Side-chain substitutions in an antibody Fv against a STAS/SEC14 domain protein

The target is a STAS/SEC14 domain-containing protein from Flavobacteriia: MINQLESKKENTLIYEFSEFITQYDIKKIEKDIEKVLKNRDKVNLMLYVHVEGENIASFVEEFRAGIKYWNKLNKIAYIGKKEKWARWVVIDNFFTKFKEKYFELDDIERAWKWLNE

The starting binder is an antibody Fv: VH: EVQLQESGPSLVKPSQTLSLTCSVTGDSVKDGSWSWIRKFPGNKLEYMGYINWEGKVHYHPSLKSRISITRDTSKNQHYLQLSSVTTEDTATYYCANGFADYWGEGTLVTVSA VL: DIVLTQSPATLSVTPGDSVSLSCRASQSVRKSLHWYQQKSHESPRLLIKYASTLESGIPSRFSGSGSGTDFTLSINSVETEDFGMYFCQQGFKRQATFGGGTKLEIK

A model of the two together, with the target as the first chain:
């Protein structure tokens, strides 16, 4: 189930997922991206991902495969539990056109700093 | 649109260092990940390695002692250096972005005495 | 290394035929399997990303399916511009690997 969170930056959309990501979730995000693109060239995303283990890879892969706006996305911050994400999925811009980085839940201020660079 | 162009020598002698440049237009090298891929005679492709937007590298294990991928963000270029080449390094060399949806035209490098 | 085995090595067809190309991975790559086309004297071109997502600008006669270890690229009604080499690539591990390729040629 997707839950959109209030963002302090107009160019940054924030979502929270307690389960897997669906095509309906992706279409919602795309509609919200379209609204931001009316006044901006690029959109950042902050995604709170509460799944664990192998489901981390599934989440990231479904998001990457489904999202259409690769050239309009700038930075994607994945926010998750303290876990070795590199064990499950490679997040270093090799597999996408947009920048991706993961942060632990206690690293939110670093995530915002990175998104605003 | 992102465009990549390889440049460098087409002939290199064994034991020398192969040095190639990839010039990037339509995107900033500092903001992306950049890779080198080569195609051997017989249509075999090998992913040689990449440099990411933080400047961190990953290299093919078989090349680890001989390969260097670097970048110059002020010139908007990234580079391949492959030392101690042999005739087995003869291939067409491509630069690409990290996902490899944009490829350069490729450059044939022949290693021959 | 994850080995990708493509079959057949060569596929000879007449324009208008529909074909399927196979890529089998030595271990699961989940959906991180991508398909490239390379025509003579051209650079590779991405056709399909993440097993089934068609890249922008690629004709809809191309489609992909599969997950885990078994993947298929399908071309519905082959056109003369489709002849060339087809490669699969996995991006599941940091060390990406390519399949050996399938040559699609005119009969």
């Amino acid at each position: 189930m997707i839950n959109q969170l209030e963002s302090k930056k107009e160019n940054t959309l924030i979502y929270e997922f307690s389960e897997f990501i669906t095509q309906y979730d992706i279409k919602k995000i795309e509609k919200d991206i379209e609204k931001v693109l009316k006044n901006r060239d690029k959109v950042n995303l902050m995604l709170y991902v509460h799944v664990e283990g192998e489901n981390i890879a599934s989440f990231v892969e479904e998001f990457r495969a489904g999202i259409k706006y690769w050239n309009k996305l700038n930075k994607i911050a994945y926010i998750g539990k303290k876990e070795k994400w590199a064990r499950w999925v490679v997040i270093d811009n090799f597999f996408t056109k947009f920048k991706e980085k993961y942060f632990e839940l206690d690293d939110i201020e670093r995530a915002w700093k990175w998104l605003n660079e | 649109e992102v465009q990549l162009q390889e440049s460098g020598p087409s002939l290199v002698k064994p034991s020398q260092t192969l040095s190639l440049t990839c010039s990037v237009t339509g995107d900033s090298v500092k903001d992306g990940s950049w890779s080198w891929i080569r195609k051997f005679p017989g249509n075999k492709l090998e992913y040689m390695g990449y440099i990411n937007w933080e400047g961190k590298v990953h290299y093919h294990p078989s090349l680890k002692s001989r390969i260097s991928i670097t970048r110059d963000t002020s010139k908007n270029q990234h580079y391949l250096q492959l030392s101690s080449v042999t005739t087995e390094d003869t291939a067409t060399y491509y630069c690409a972005n990290g996902f490899a949806d944009y490829w350069g035209e490729g450059t044939l490098v022949t290693v021959s005495a | 290394d994850i080995v990708l085995t493509q079959s057949p090595a060569t596929l000879s067809v007449t324009p208008g035929d529909s074909v399927s190309l196979s890529c089998r991975a030595s271990q699961s790559v989940r959906k991180s399997l991508h398909w490239y086309q390379q025509k003579s004297h051209e650079s590779p071109r991405l056709l399909i990303k993440y097993a089934s997502t068609l890249e922008s600008g690629i004709p809809s006669r191309f489609s992909g399916s599969g997950s885990g270890t078994d993947f298929t690229l399908s071309i519905n009604s082959v056109e003369t511009e489709d002849f060339g080499m087809y490669f699969c690539q996995q991006g599941f591990k940091r060390q990406a690997t390519f399949g050996g390729g399938t040559k699609l040629e005119i009969k």

All structures and binding effects described here are predictions, and none has been measured. Numbering is sequential along each chain. Binder residues carry the prefix VH or VL, and unprefixed residues belong to the target.

The site includes a loop bearing Asp92, Asn93, Phe94, Phe95 and Lys97, with Trp70 nearby. It extends to a strand carrying Lys99 and Lys101 and to a helical stretch carrying Glu54, Glu61, Glu62 and Arg64. Each candidate is made from and compared with the parent, the best design so far.

The first candidate carries VH Ser33→Leu in CDR-H1, where the serine rests against Asn93. The substitution is predicted to be deleterious and is dropped. No reliable complex emerges, so we can only infer that leucine is too bulky this close to the target loop.

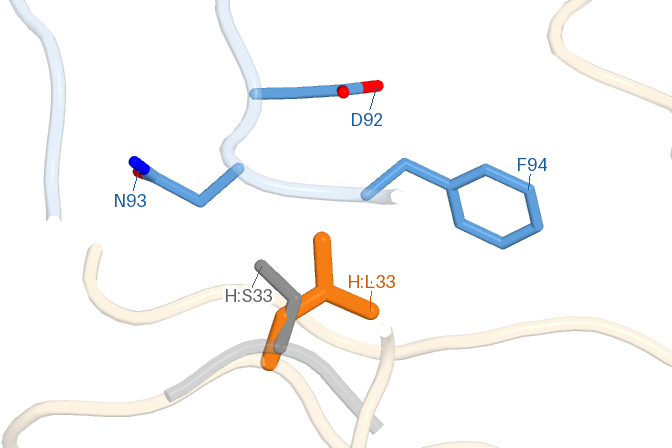
VH Ser33→Leu beside Asp92, Asn93 and Phe94, with the old side chain gray, the new one orange and target residues blue. Here and below, any dashes link polar atoms that lie close in one sampled model; the description keeps to bonds found in a majority of the models.

In CDR-H3, VH Gly98→Arg replaces a glycine that grazes Phe94. The predicted effect is negative, and the parent stands. The variant has no dependable placement, perhaps because a long side chain lacks room here.

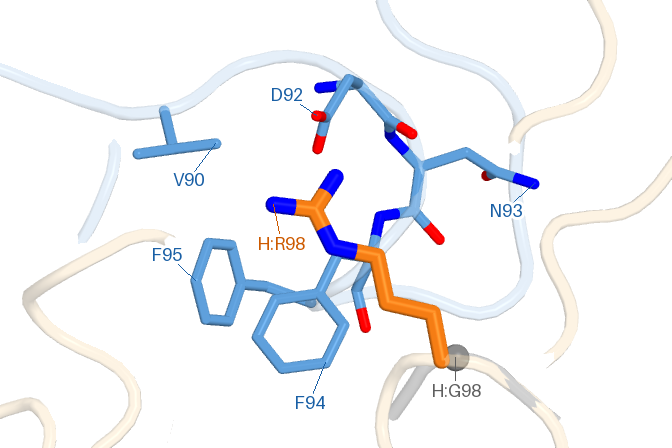
VH Gly98→Arg overlaid on the parent's pose, near Asn93, Phe94 and Phe95.

VL Gly91→Ser changes a CDR-L3 glycine that only brushes Phe95. This is computed to be favorable, and the candidate becomes the parent. The serine lies against both Phe94 and Phe95, which suggests that its small side chain fills a gap beside the rings.

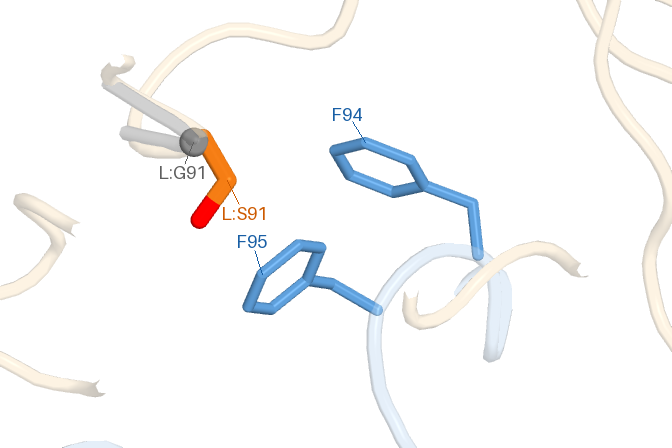
VL Gly91→Ser beside Phe94 and Phe95.

The next candidate combines VL Ser32→Asp, VL Thr53→Asp and VL Arg94→Pro, one in each light-chain CDR. The serine lightly touches Glu61, the threonine hydrogen-bonds to the Ala65 backbone, and the arginine forms a salt bridge with Asp92. The set is predicted to be strongly deleterious and is discarded. It yields no trustworthy structure. Adding two acids and removing a base plausibly suits these acidic surroundings poorly, but no single substitution can be blamed.

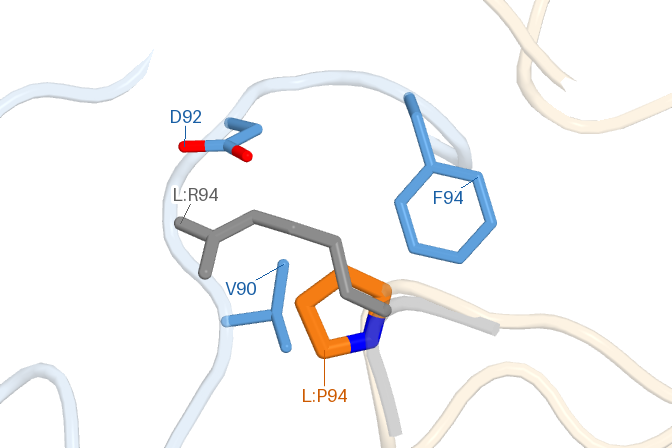
VL Arg94→Pro overlaid on the parent's pose, near Val90, Asp92 and Phe94.

VH Asn52→Lys, VL Arg30→Lys and VL Ser91→Thr also come together. The CDR-H2 asparagine grazes Asp92, and the serine sits against Phe94 and Phe95. The CDR-L1 arginine forms salt bridges with Glu54 and Glu61, contacts Ala57 and hydrogen-bonds to Ser58. The predicted effect is strongly negative, so none is kept. The complex is too uncertain to interpret. Lysine may fail to reproduce arginine's spread of hydrogen bonds, or threonine may crowd the rings, but the three effects are not separated.

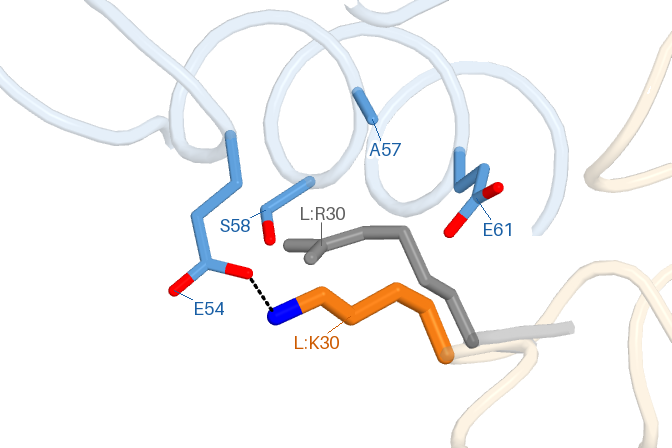
VL Arg30→Lys with Glu54, Ala57, Ser58 and Glu61.

VL Tyr50→Glu replaces a CDR-L2 ring that lies against Arg64, Ala65, Trp70 and Phe95. It is computed to be highly unfavorable, and the tyrosine stays. No credible pose is found. Glutamate probably cannot cover the same broad surface, and burying a charge beside aromatic rings is costly.

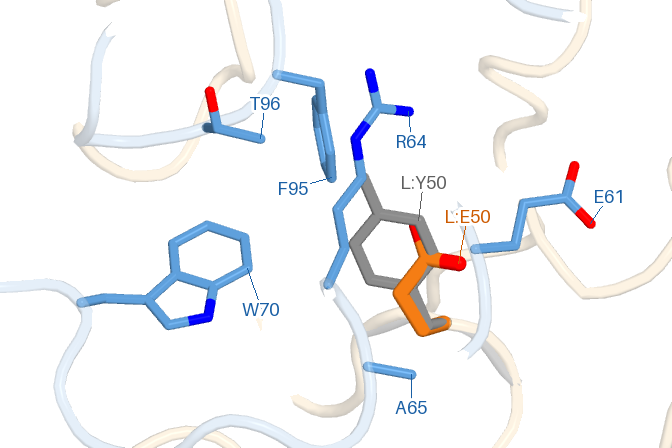
VL Tyr50→Glu overlaid on the parent's pose, near Arg64, Ala65, Trp70 and Phe95.

VL Arg94→Tyr exchanges the CDR-L3 salt-bridge partner of Asp92 for an aromatic residue. The substitution is predicted to be neutral and is not adopted. The tyrosine contacts Val90 instead. Elsewhere, VL Phe92 comes to rest on Glu61, while VH Ser33 loses a hydrogen bond to the Asn93 backbone. The new packing seems to offset the lost polar contacts.

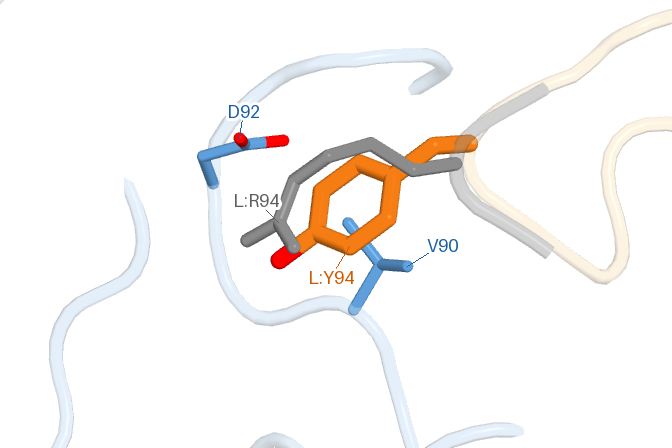
VL Arg94→Tyr beside Val90 and Asp92.

VH Gly98→Glu returns to the CDR-H3 glycine, which in this parent skims Phe94 and Phe95. The predicted effect is strongly negative, and glycine is retained. Again there is no reliable complex. Since side chains of both charges fare badly, size or a backbone shape that needs glycine is a likelier cause than the sign of the charge.

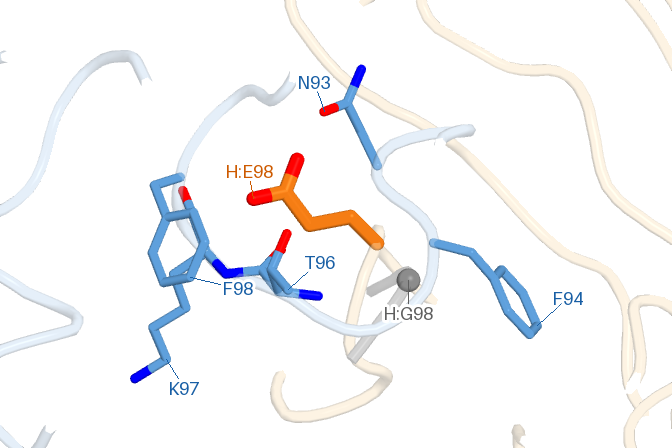
VH Gly98→Glu with Asn93, Phe94, Thr96 and Lys97.

In CDR-L3, VL Ala96→Lys alters a residue in slight contact with Phe94. This is computed to be very unfavorable and is set aside. The new contacts cannot be assigned, but a long, charged side chain presumably fits poorly beside a hydrophobic ring.

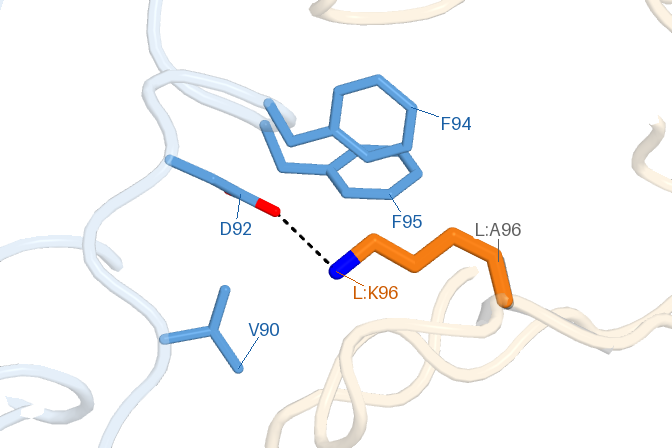
VL Ala96→Lys near Asp92, Phe94 and Phe95.

VL His34→Leu replaces a CDR-L1 histidine that leans on Phe95. It is predicted to be strongly deleterious, leaving the parent unchanged. The variant has no well-defined pose. Greater hydrophobicity is apparently not enough here, and histidine's flat shape or polar nitrogens may matter.

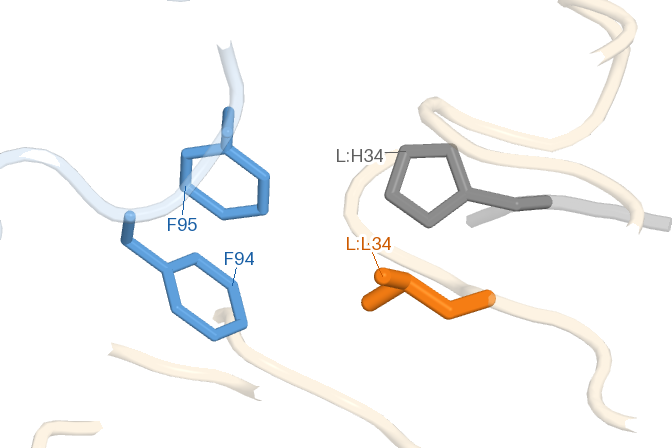
VL His34→Leu beside Phe94 and Phe95.

VH Phe99→Tyr adds a hydroxyl to a CDR-H3 residue that contacts Trp70, Phe95 and Lys97 and shares a backbone-to-backbone hydrogen bond with Phe94. The predicted effect is negligible, so the parent keeps phenylalanine. Tyrosine makes the same contacts, and its hydroxyl appears to find no partner on the target.

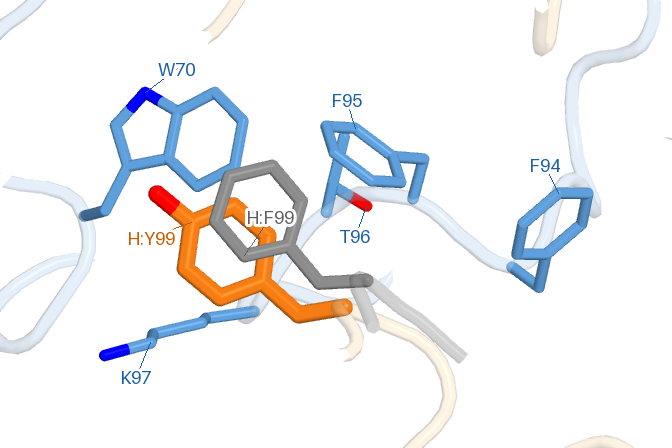
VH Phe99→Tyr with Trp70, Phe94, Phe95 and Lys97.

Another candidate joins VH Phe99→Leu and VL His34→Leu, both at residues contacting Phe95, with VL Lys49→Val, at a framework position that just reaches Trp70. The combination is computed to be highly unfavorable and is rejected. No dependable structure results. The histidine substitution was damaging alone and could account for this outcome, so we learn little about the other two.

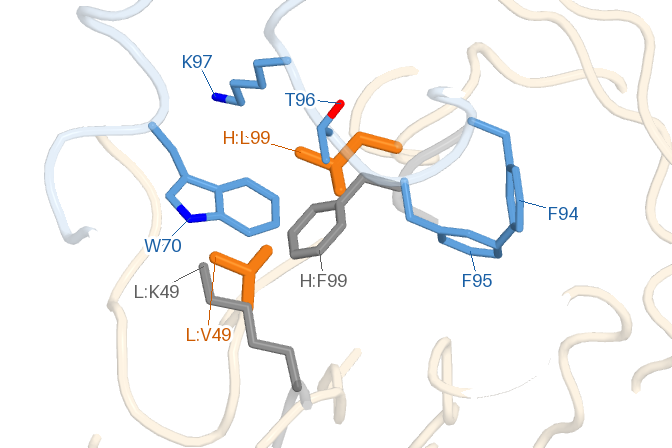
VH Phe99→Leu and VL Lys49→Val near Trp70, Phe95 and Lys97.

Next come VH Asp31→Trp, VH Asp101→Tyr and VL Arg30→Lys. The aspartates, in CDR-H1 and CDR-H3, form salt bridges with Lys99 and Lys97 respectively, and the arginine pairs with Glu54 and Glu61. The predicted effect is strongly negative, and all three are dropped. The binder cannot be placed with confidence. Loss of charge pairing with the target lysines is a reasonable explanation, although VL Arg30→Lys, untested on its own, may contribute.

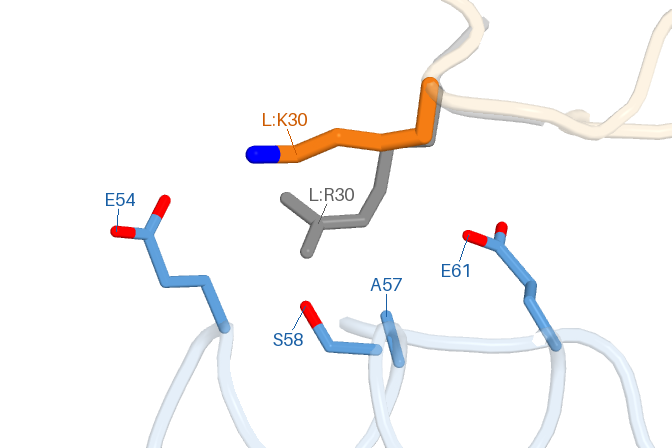
VL Arg30→Lys overlaid on the parent's pose, near Glu54, Ser58 and Glu61.

VH Ser33→Gln puts a longer polar side chain where the parent's serine hydrogen-bonds to the Asn93 backbone. It is predicted to be strongly deleterious, and serine remains. As with leucine, no convincing complex forms. That both polar and nonpolar replacements do poorly points to limited space.

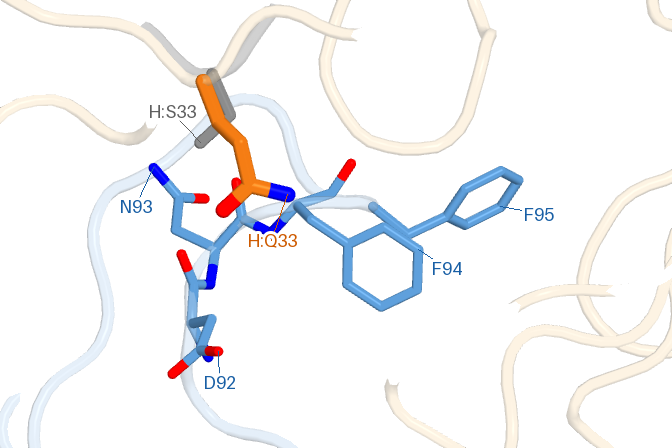
VH Ser33→Gln overlaid on the parent's pose, near Asp92, Asn93 and Phe94.

VH Phe99→Pro removes the aromatic ring that meets Trp70, Phe95 and Lys97, at the residue whose backbone bonds to Phe94. The substitution is predicted to be beneficial and passes into the new parent. Proline keeps the packing partners and adds Thr96, although the bond to Phe94 disappears, as does that between VH Ser33 and Asn93. Its compact ring may hold CDR-H3 in a shape that suits the target well enough to outweigh these losses.

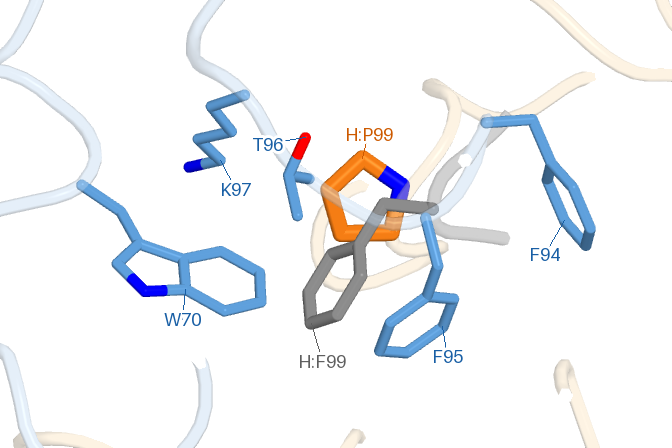
VH Phe99→Pro with Trp70, Phe95, Thr96 and Lys97.

VH Gly32→Gln in CDR-H1 is then combined with VL Lys31→Arg and VL Ser32→Tyr in CDR-L1. The glycine has no consistent target contact, the lysine grazes Glu61 and Glu62, and the serine brushes Glu61. The predicted effect is positive, and all three are carried forward. Glutamine now rests on Lys97, arginine forms salt bridges with Glu61 and Glu62, and tyrosine lies against Glu61 while hydrogen-bonding to Arg64. The larger side chains seem to reach underused surface, though their separate contributions are unknown.

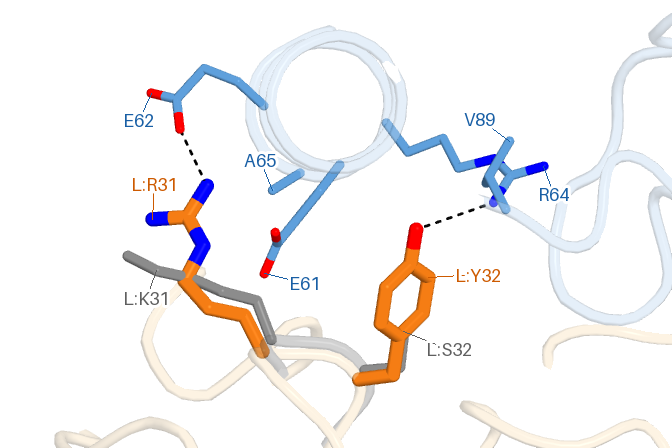
VL Lys31→Arg and VL Ser32→Tyr with Glu61, Glu62 and Arg64.

VH Gly98→Arg is tried again in this parent, where the glycine still only skims Phe94 and Phe95. It is computed to be highly unfavorable and is not kept. This time the contacts can be read: arginine lies against Asn93 and hydrogen-bonds to its backbone, but VH Gln32 loses Lys97 and VH Pro99 loses Trp70. Making room for the side chain probably displaces its neighbors.

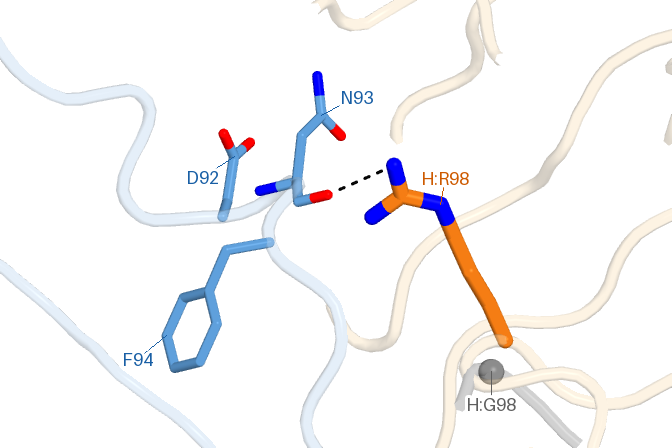
VH Gly98→Arg beside Asp92, Asn93 and Phe94.

The best design overall carries VH Gly32→Gln, VH Phe99→Pro, VL Lys31→Arg, VL Ser32→Tyr and VL Gly91→Ser. Together they are predicted to be strongly beneficial relative to the start, with moderate confidence in the modelled interface. Its sequence is: VH: EVQLQESGPSLVKPSQTLSLTCSVTGDSVKDQSWSWIRKFPGNKLEYMGYINWEGKVHYHPSLKSRISITRDTSKNQHYLQLSSVTTEDTATYYCANGPADYWGEGTLVTVSA VL: DIVLTQSPATLSVTPGDSVSLSCRASQSVRRYLHWYQQKSHESPRLLIKYASTLESGIPSRFSGSGSGTDFTLSINSVETEDFGMYFCQQSFKRQATFGGGTKLEIK

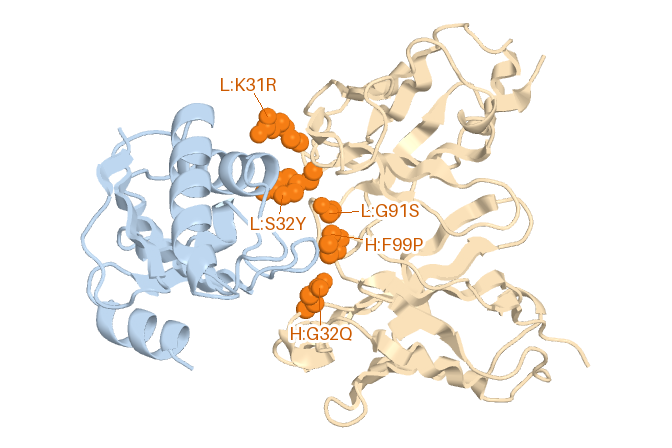
The final complex, with the target pale blue, the binder pale orange and side chains that differ from the start as orange spheres.

Against this target, the predictions favor a close fit around Phe94 and Phe95. VH Tyr47 and VH Tyr50 supply rings against Phe94, and VL His34 and VL Tyr50 do so against Phe95. Compact residues complete the fit: serine at VH 33 and VL 91, glycine at VH 98 and alanine at VL 96. At VH 99, proline is preferred to either aromatic residue tried.

Around this center, the predictions favor complementary charges. VH Asp31, VH Glu54 and VH Asp101 pair with Lys99, Lys101 and Lys97, while VL Arg30 and VL Arg31 face the helical glutamates. VH Gln32, VL Arg31 and VL Tyr32 are favored as a group, and VL 94 accepts arginine or tyrosine. The predictions argue against long or bulky side chains at VH 33, VH 98 and VL 96, leucine at VL 34 and glutamate at VL 50. Less certainly, since the evidence comes from combined substitutions, they also argue against removing the acids that meet the target's lysines or adding acids opposite its acidic helix.